Learning a PIN-domain surface one mutation at a time

The target is a PIN domain-containing protein from Myxococcia, possibly one domain of a longer chain. The binder is an 81-residue minibinder. All structures and binding outcomes here are computed by a prediction model; none has been measured in a laboratory.

Target sequence: MSRYVVDTDVLANVQRAGHALTLRELGTLPVVITDTVWDELTVGASLAGAPERLVQEAEAMLKAIAGAPTVLVPQSLEAQTLVQLQLPPVTEGMGEHSVIAYACHHPDATAILHDRRALHRGIEELRGRVLSLHGFLDVLRREYGLAPKAAHQISEWYCVRNKPQRRPLWW
Starting binder sequence: MTKKKKIKLAKKIVDMLEEEEKKKGKKGLKKDVKKLRKAYDKMEKNPEFAVEFLIMLYKMSKKGYDEETDEILDNALYNFA

The two are predicted to dock like this:
């Protein structure tokens, strides 16, 4: 059974696009949210000044789709790989690296990565077991009941905010 | 994305890059676009070679050529992955 290990920025974009409830309503998905990514969206957001309402919204979304965070156990292969990925020179975040580290040791997992450098690093480490935000939205639309309009809105919100030239070529 | 749609997207990406290459005439870009076309041809015959196409896109995106070409590559990689 295929699983999707999802980076912080992907989930943050869904939430910021106003679609946290949309994702929550899909229910349990075959996704892995590492403890690093979970913390970045909850505790980390709170520490960065996010309103309590948004932190609670993120936590409800994460609980609905994944149930609980997946802990990268100290001294595990995943944790060791995470340490290696964090060695200089490093420009990517710890959440992204936890996703790649998990997928390195779980061949049934596909990493869902958003940032250009994260996507490049994911391809280096995982070859074909990588999807972008757009790739993930397509999976959710085709296989897990995400409405096409919602997929388009999330993608458009991202493109307007970050890179208008990254508009989808195929939906 | 279905296998058929990925093949259509890959063709669109190669066509766009071939057009850019013709405008610029750069030797390095010409060689790499030919390699990308070959990867597409393999993928069209056997969709399992989609990963080879992805890797070629990644290598081109990492290498870099010029602003216009690199924006096409960035958009292509992001949409294909």
């Amino acid at each position: 059974m295929s699983r999707y290990v999802v980076d912080t920025d992907v989930l943050a974009n869904v939430q910021r696009a106003g679609h946290a409830l949309t994702l929550r309503e899909l229910g349990t998905l075959p996704v892995v949210i590492t403890d690093t990514v979970w913390d970045e969206l909850t505790v980390g957001a709170s520490l960065a000044g996010a309103p309590e309402r948004l932190v609670q919204e993120a936590e409800a979304m994460l609980k609905a789709i994944a149930g609980a965070p997946t802990v990268l156990v100290p001294q595990s292969l995943e944790a060791q790989t995470l340490v290696q990925l964090q060695l200089p020179p490093v420009t990517e975040g710890m959440g992204e690296h936890s996703v790649i580290a998990y997928a390195c040791h779980h061949p049934d997992a596909t990493a869902i990565l958003h940032d250009r450098r994260a996507l490049h690093r994911g391809i280096e480490e995982l070859r074909g077991r990588v999807l972008s935000l757009h790739g993930f939205l397509d999976v959710l639309r085709r296989e897990y009941g995400l409405a096409p309009k919602a997929a388009h809105q999330i993608s458009e919100w991202y493109c307007v905010r970050n890179k208008p030239q990254r508009r989808p070529l195929w939906w | 994305m279905t296998k058929k749609k990925k093949i259509k997207l890959a063709k669109k990406i190669v066509d766009m890059l071939e057009e850019e290459e013709k405008k610029k005439g750069k030797k390095g870009l010409k060689k790499d676009v030919k390699k990308l076309r070959k990867a597409y041809d393999k993928m069209e015959k056997n969709p399992e070679f989609a990963v080879e196409f992805l890797i070629m896109l990644y290598k081109m995106s990492k290498k870099g050529y010029d602003e216009e070409t690199d924006e096409i590559l960035d958009n292509a990689l992001y949409n294909f992955a």

In the starting model, the binder sits across a target helix (Arg116, His120, Ile123), a strand edge at Ser132 and the tail from Gln165 to Trp170. Binder helix 1 faces the tail and the target helix carrying Asp138 and Arg142. Helix 3 supplies Leu54, Ile55, Tyr58 and Ser61, while helix 4 supplies Asp74, Asn75, Leu77 and Tyr78. Each round mutates the parent, the best-ranked design so far. Try guessing before reading each result.

1. Leu54 packs on target Ile123 and Ile55 on Arg127. Tyr78 contacts His114, Ser132, His134 and Arg166, and its backbone hydrogen-bonds to Ser132. Is complex formation with the target favoured or disfavoured by L54V + I55H + Y78E?
Result: Strongly disfavoured, by prediction; the parent stays. The model gives no dependable placement, so new contacts cannot be read. One likely factor is that Glu78 swaps an aromatic ring for a negative charge, but the three mutations are not separated.

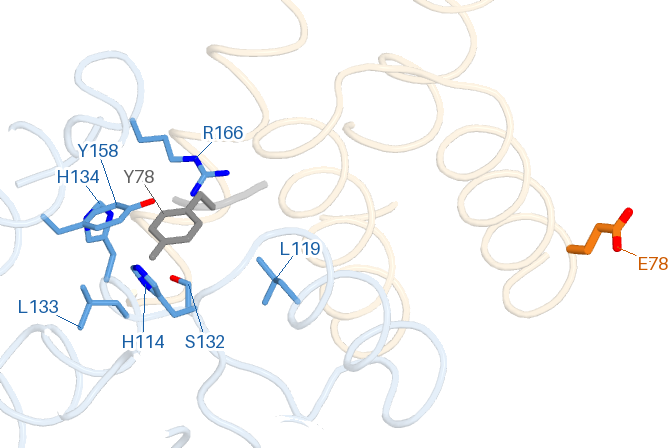
Close-up of Y78E laid onto the earlier design's pose, with the old side chain gray, the new one orange and target residues including His114, Ser132 and Arg166 blue. In every panel, a dashed line is a polar contact in that particular model; some don't hold up in repeat predictions, and the text doesn't count them.

2. Met1, at the binder's start, packs on target Trp170, and its backbone hydrogen-bonds to Asp138. Leu54 and Ile55 sit on helix 3 as before. Hypothetically, would M1K + L54F + I55V make this binder worse at binding the target or better?
Result: Much worse, by prediction; the parent stays. Lys1 only grazes Arg142 and Glu143, Phe54 reaches Ile123 and Gly128, and Val55 touches Arg127 lightly. Lys5 gains a salt bridge with Asp138, yet the total falls. Perhaps a charged Lys1 is a poor substitute for greasy Met1 beside Trp170.

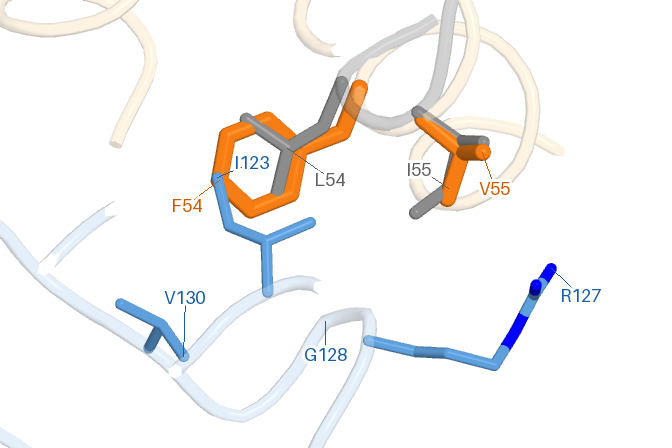
Close-up of L54F and I55V near target Ile123, Arg127, Gly128 and Val130.

3. Asn75, on helix 4, packs on target Gln165 and Arg166, and its side chain hydrogen-bonds to the backbone of Gln165. Met1 and Tyr78 hold the contacts already described. Gain, loss or no change from M1I + N75Q + Y78D?
Result: A large predicted loss; the parent stays. Again the model settles on no reliable pose. Asp78, small and charged, cannot offer the aromatic surface of Tyr78, which may contribute; the shares of Ile1 and Gln75 are unknown.

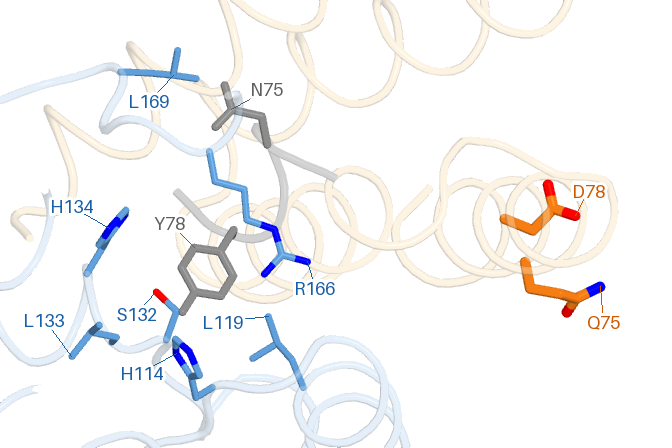
Close-up of Y78D and N75Q laid onto the earlier design's pose, near target His114, Ser132, Arg166 and Leu169.

4. Tyr58 packs on target His120 and Ile123, Asp74 forms salt bridges with Arg116 and Arg166, and the backbone of Ala81 hydrogen-bonds to Ser132. Is complex formation favoured or disfavoured by Y58W + D74S + A81G?
Result: Strongly disfavoured, by prediction; the parent stays. No trustworthy pose emerges. Ser74 has no charge to pair with the two arginines, a plausible part of the loss, though Trp58 and Gly81 changed too.

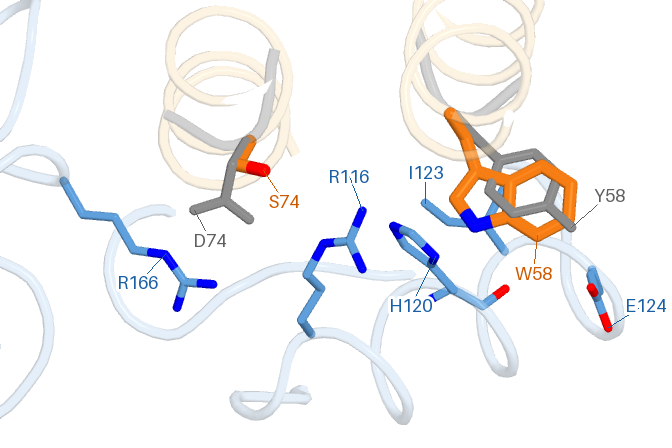
Close-up of Y58W and D74S laid onto the earlier design's pose, near target Arg116, His120, Ile123 and Arg166.

5. Met1, Asp74 and Tyr78 still hold their starting contacts. Hypothetically, would M1E + D74S + Y78L make this binder worse at binding the target or better?
Result: Worse, by prediction, and plainly so; the parent stays. Leu78 packs on Leu119 and keeps the backbone hydrogen bond to Ser132, but the contacts with His114, His134 and Arg166 go. Glu1 and Ser74 only skim Arg142 and Arg116. Losing the charge of Asp74 beside two arginines probably matters, without being isolated.

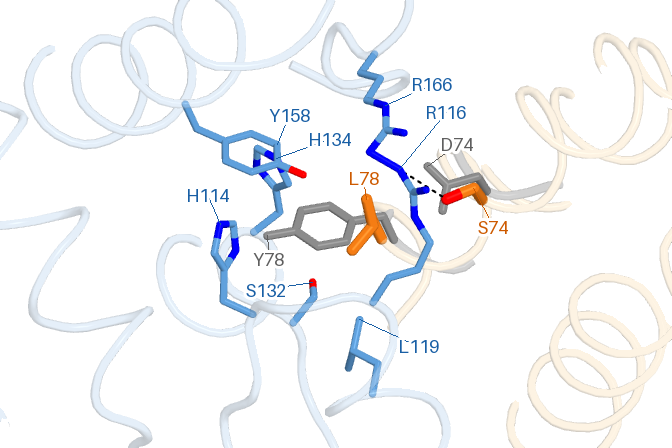
Close-up of Y78L and D74S near target His114, Arg116, Ser132 and Arg166.

6. Lys5, on helix 1, lies near target Arg141, positive beside positive. Gain, loss or no change from K5E alone?
Result: A predicted gain; this design becomes the parent. Glu5 forms a salt bridge with Arg142. The likely reason is simple charge: a negative side chain suits this arginine-bearing helix better than a positive one.

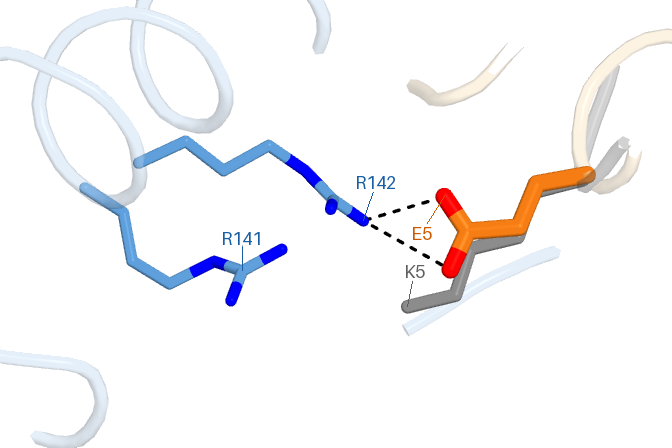
Close-up of K5E near target Arg141 and Arg142.

7. Leu54 packs on target Ile123 from helix 3. Is complex formation favoured or disfavoured by L54I alone, a swap between two greasy residues of equal size?
Result: Strongly disfavoured, by prediction; the parent stays. Ile54 still packs on Ile123, so the contacts do not explain the drop. The different branching of isoleucine may fit less well.

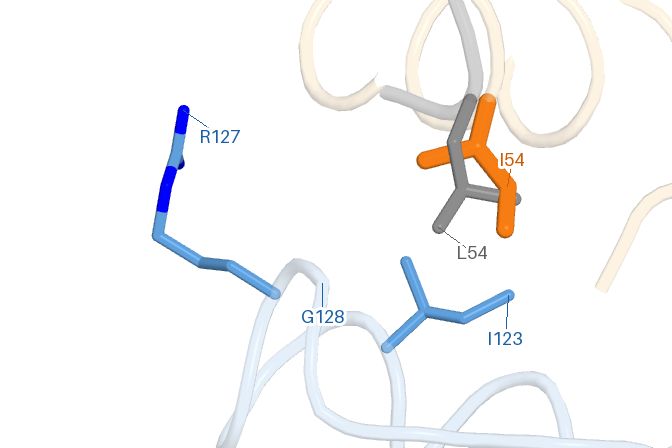
Close-up of L54I near target Ile123, Arg127 and Gly128.

8. Leu54 and Leu77 both pack on target Ile123, while Asn75 now packs on Arg166. Hypothetically, would L54H + N75Q + L77N make this binder worse at binding the target or better?
Result: Much worse, by prediction; the parent stays. His54 keeps Ile123, and Gln75 gains contacts with Gln165, Leu169 and the backbone of Arg167. Asn77 holds nothing steadily, and Lys62 loses its salt bridge with Glu124. Polar Asn77 is probably a poor match for greasy Ile123.

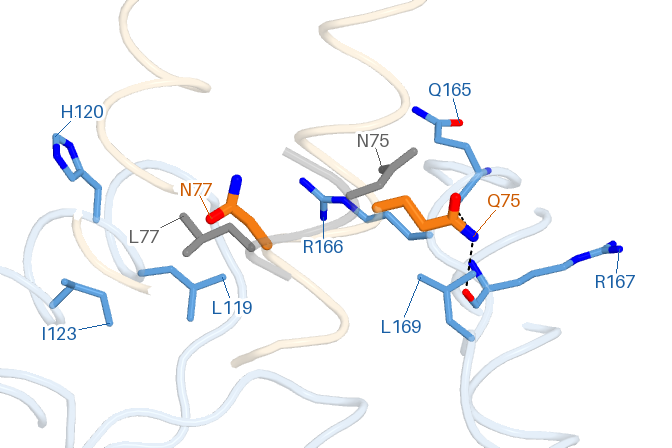
Close-up of N75Q and L77N near target His120, Ile123, Arg166 and Leu169.

9. Leu77, on helix 4, packs on target Ile123. Gain, loss or no change from L77R alone?
Result: A large predicted loss; the parent stays. The model finds no dependable pose. Here a single mutation carries the whole effect, and a long, charged side chain is likely unwelcome beside Ile123.

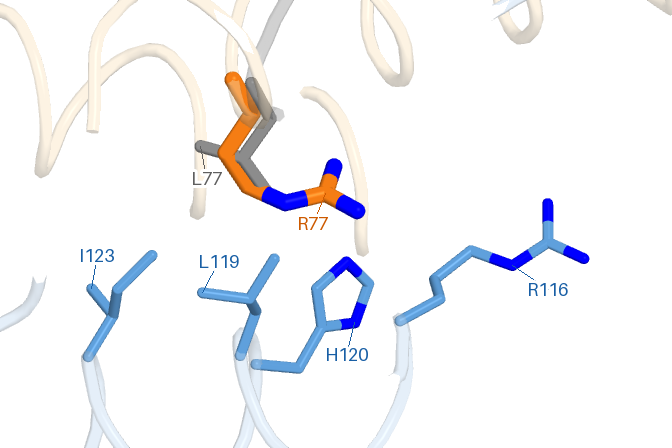
Close-up of L77R near target Arg116, Leu119, His120 and Ile123.

10. Leu54 and Leu77 pack on target Ile123, and Tyr58 on His120 and Ile123. Is complex formation favoured or disfavoured by L54V + Y58N + L77Y?
Result: Strongly disfavoured, by prediction; the parent stays. Tyr77 packs on Leu119, His120 and Ile123 and hydrogen-bonds to the backbone of Leu119 and His120. Asn58 keeps its neighbours, while Val54 barely reaches Ile123 and Arg127. Shorter Val54 may cost some packing, but the contacts do not account for so large a drop.

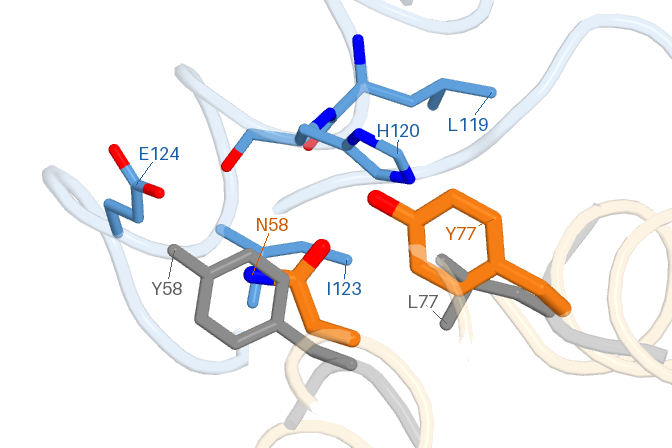
Close-up of L77Y and Y58N near target Leu119, His120, Ile123 and Glu124.

11. Ile13, on helix 1, only brushes target Leu169; Leu54 and Leu77 pack on Ile123. Hypothetically, would I13E + L54V + L77G make this binder worse at binding the target or better?
Result: Much worse, by prediction; the parent stays. No reliable pose appears. Gly77 has no side chain to cover Ile123, which probably hurts, though Glu13 and Val54 may share the blame.

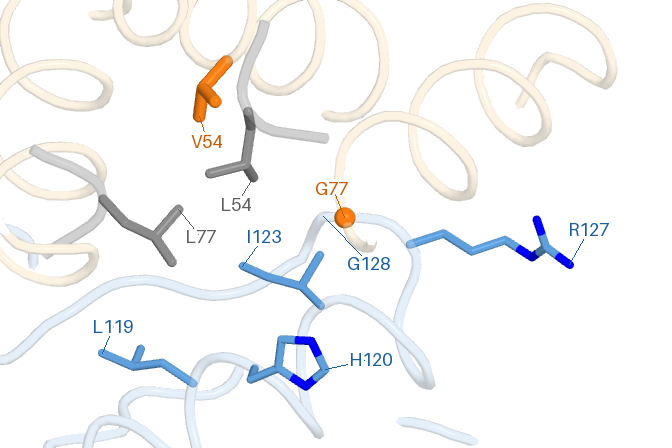
Close-up of L54V and L77G near target Leu119, His120, Ile123 and Arg127.

12. Asp74 pairs with target Arg116 and Arg166, Asn75 packs on Arg166, and Ala81 packs on Leu119 while its backbone bonds to Ser132. Gain, loss or no change from D74E + N75D + A81F?
Result: A large predicted loss; the parent stays. The model offers no confident placement. Glu74 keeps the negative charge, so charge alone does not explain this; bulky Phe81 may crowd the spot that small Ala81 fills.

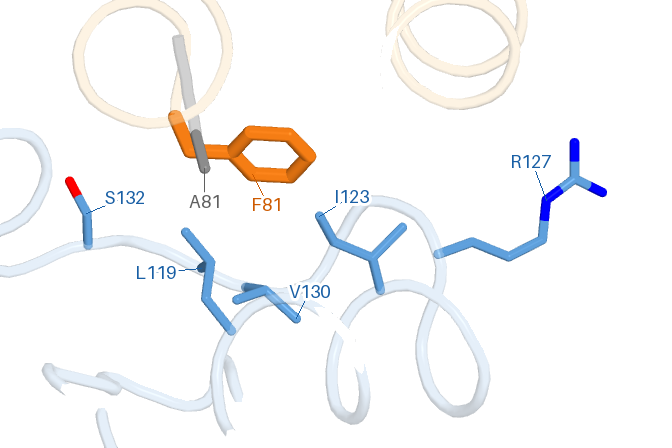
Close-up of A81F near target Leu119, Ile123, Val130 and Ser132.

13. Glu5 holds its salt bridge with target Arg142, Asp74 pairs with Arg116 and Arg166, and Asn75 packs on Arg166. Is complex formation favoured or disfavoured by E5K + D74L + N75E?
Result: Strongly disfavoured, by prediction; the parent stays. Glu75 gains a salt bridge with Arg166, as does Glu71, but Lys5 holds nothing steadily and Leu74 merely packs on Arg116. The new charge pairs seemingly do not repay those lost at 5 and 74.

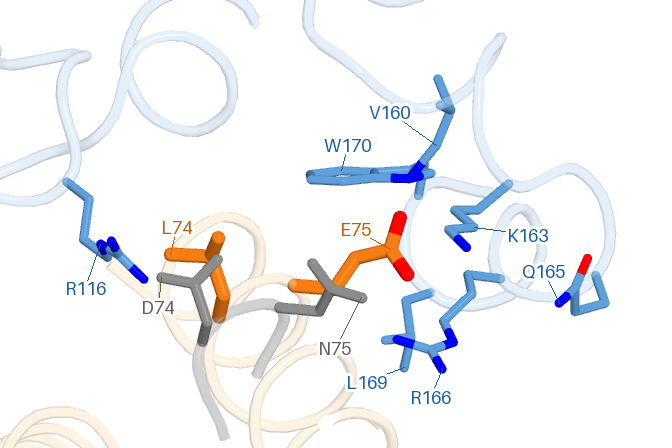
Close-up of N75E and D74L near target Arg116, Gln165, Arg166 and Trp170.

14. Glu5 still pairs with target Arg142, Ser61 on helix 3 hydrogen-bonds to His120, and Asn75 packs on Arg166. Hypothetically, would E5K + S61D + N75D make this binder worse at binding the target or better?
Result: Better, by prediction; this design becomes the parent, with Lys5 back in place. Asp61 forms a salt bridge with Arg116 and keeps His120, while Asp75 packs on Arg166 and Trp170. Lys5 again sits near Arg141. Added negative charge beside arginines is the likely benefit, but the trio shares the credit.

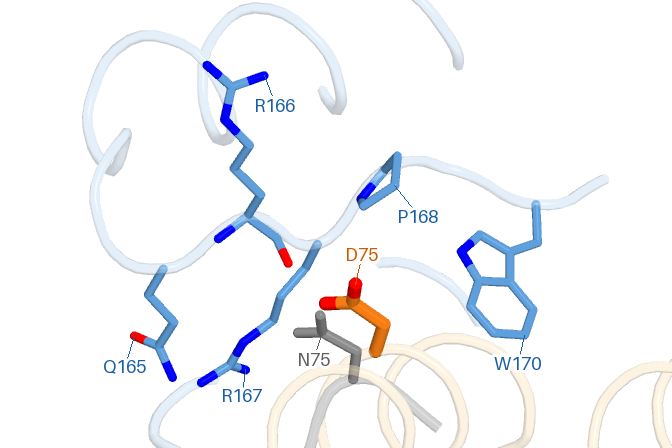
Close-up of N75D near target Gln165, Arg166, Arg167 and Trp170.

15. Lys5 lies near target Arg141, Ile55 packs on Arg127, and Tyr58 packs on His120, Ile123 and Glu124. Gain, loss or no change from K5E + I55V + Y58A?
Result: A predicted gain; this design becomes the parent. Glu5 regains its salt bridge with Arg142, and Val55 still packs on Arg127. Small Ala58 keeps only Ile123, while Lys62 now packs on His120. Restored charge pairing at position 5 probably helps; the shares of Val55 and Ala58 are not isolated.

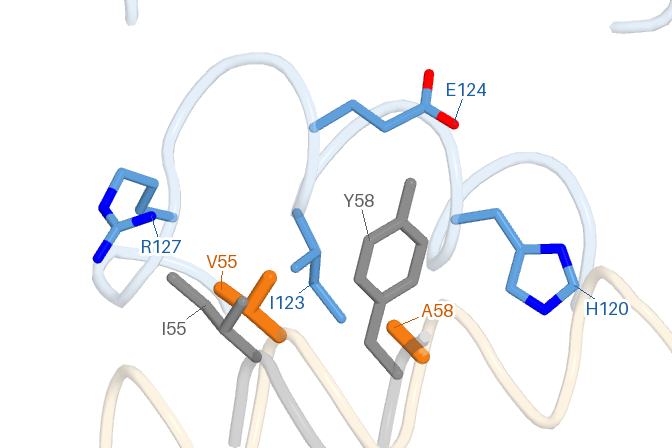
Close-up of Y58A and I55V near target His120, Ile123, Glu124 and Arg127.

16. In this parent, Leu77 lies only lightly against target His120 and Ile123. Is complex formation favoured or disfavoured by L77A alone?
Result: Disfavoured, by prediction; the parent stays. Ala77 makes no steady contact. Asp75 gains a salt bridge with Arg167, yet the design still ranks lower, probably because alanine offers too little greasy surface.

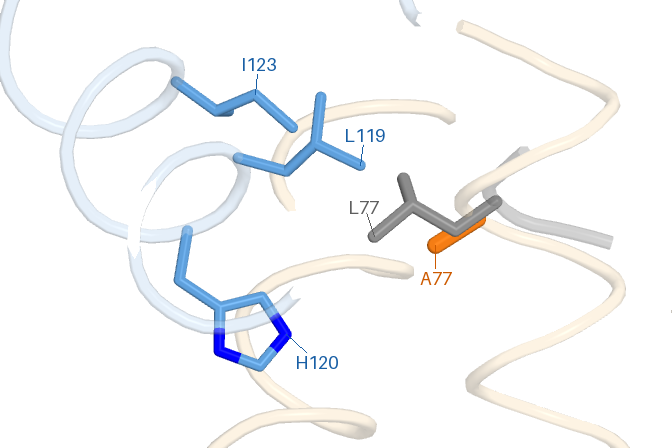
Close-up of L77A near target Leu119, His120 and Ile123.

The overall best is therefore the design from round 15, predicted to be far better than the start. It carries K5E + I55V + Y58A + S61D + N75D, and the model is confident of its interface.

Final binder sequence: MTKKEKIKLAKKIVDMLEEEEKKKGKKGLKKDVKKLRKAYDKMEKNPEFAVEFLVMLAKMDKKGYDEETDEILDDALYNFA

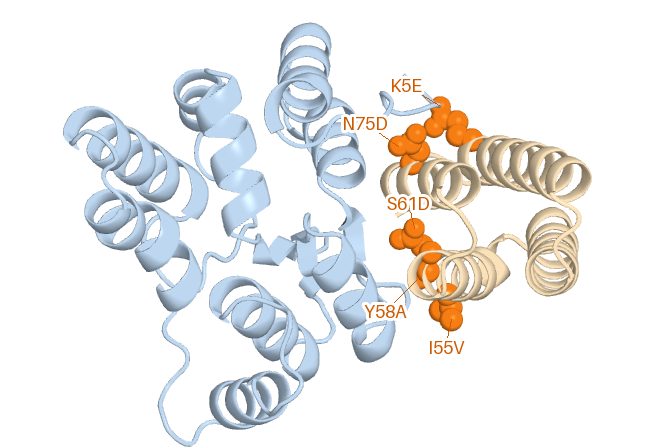
The whole final complex, with the target pale blue, the binder pale orange and the side chains that differ from the start shown as orange spheres.

What does this target want from a binder? The predictions favor greasy leucines at 54 and 77 against Ile123. Every replacement tried at either position ranks lower, and L54I, L77R and L77A do so alone. Contact with Ile123 is not enough by itself, since Ile54 keeps it.

They also favor negative charge facing the target's arginines. Glu5 opposite Arg142 has the clearest support, because K5E helps alone. Asp61 beside Arg116 and Asp75 beside Arg166 belong to the final design, but arrived together; Asp75 also appears in a failed trio. Asp74 is best kept, as Ser, Glu and Leu all appear only in losing groups.

Tyr78 looks worth keeping near His114 and Ser132: Glu, Asp and Leu all accompany losses, never alone. Met1 and Ala81 call for similar caution. Position 58 does not need its large ring, since Ala58 sits in the best design, while Trp58 and Asn58 appear in losing groups. Val55 appears in both a losing and a winning group, so its own effect stays open.

Above all, the predictions advise against putting polar, charged or undersized side chains at 77, and against trading away an established charge pair for new contacts nearby.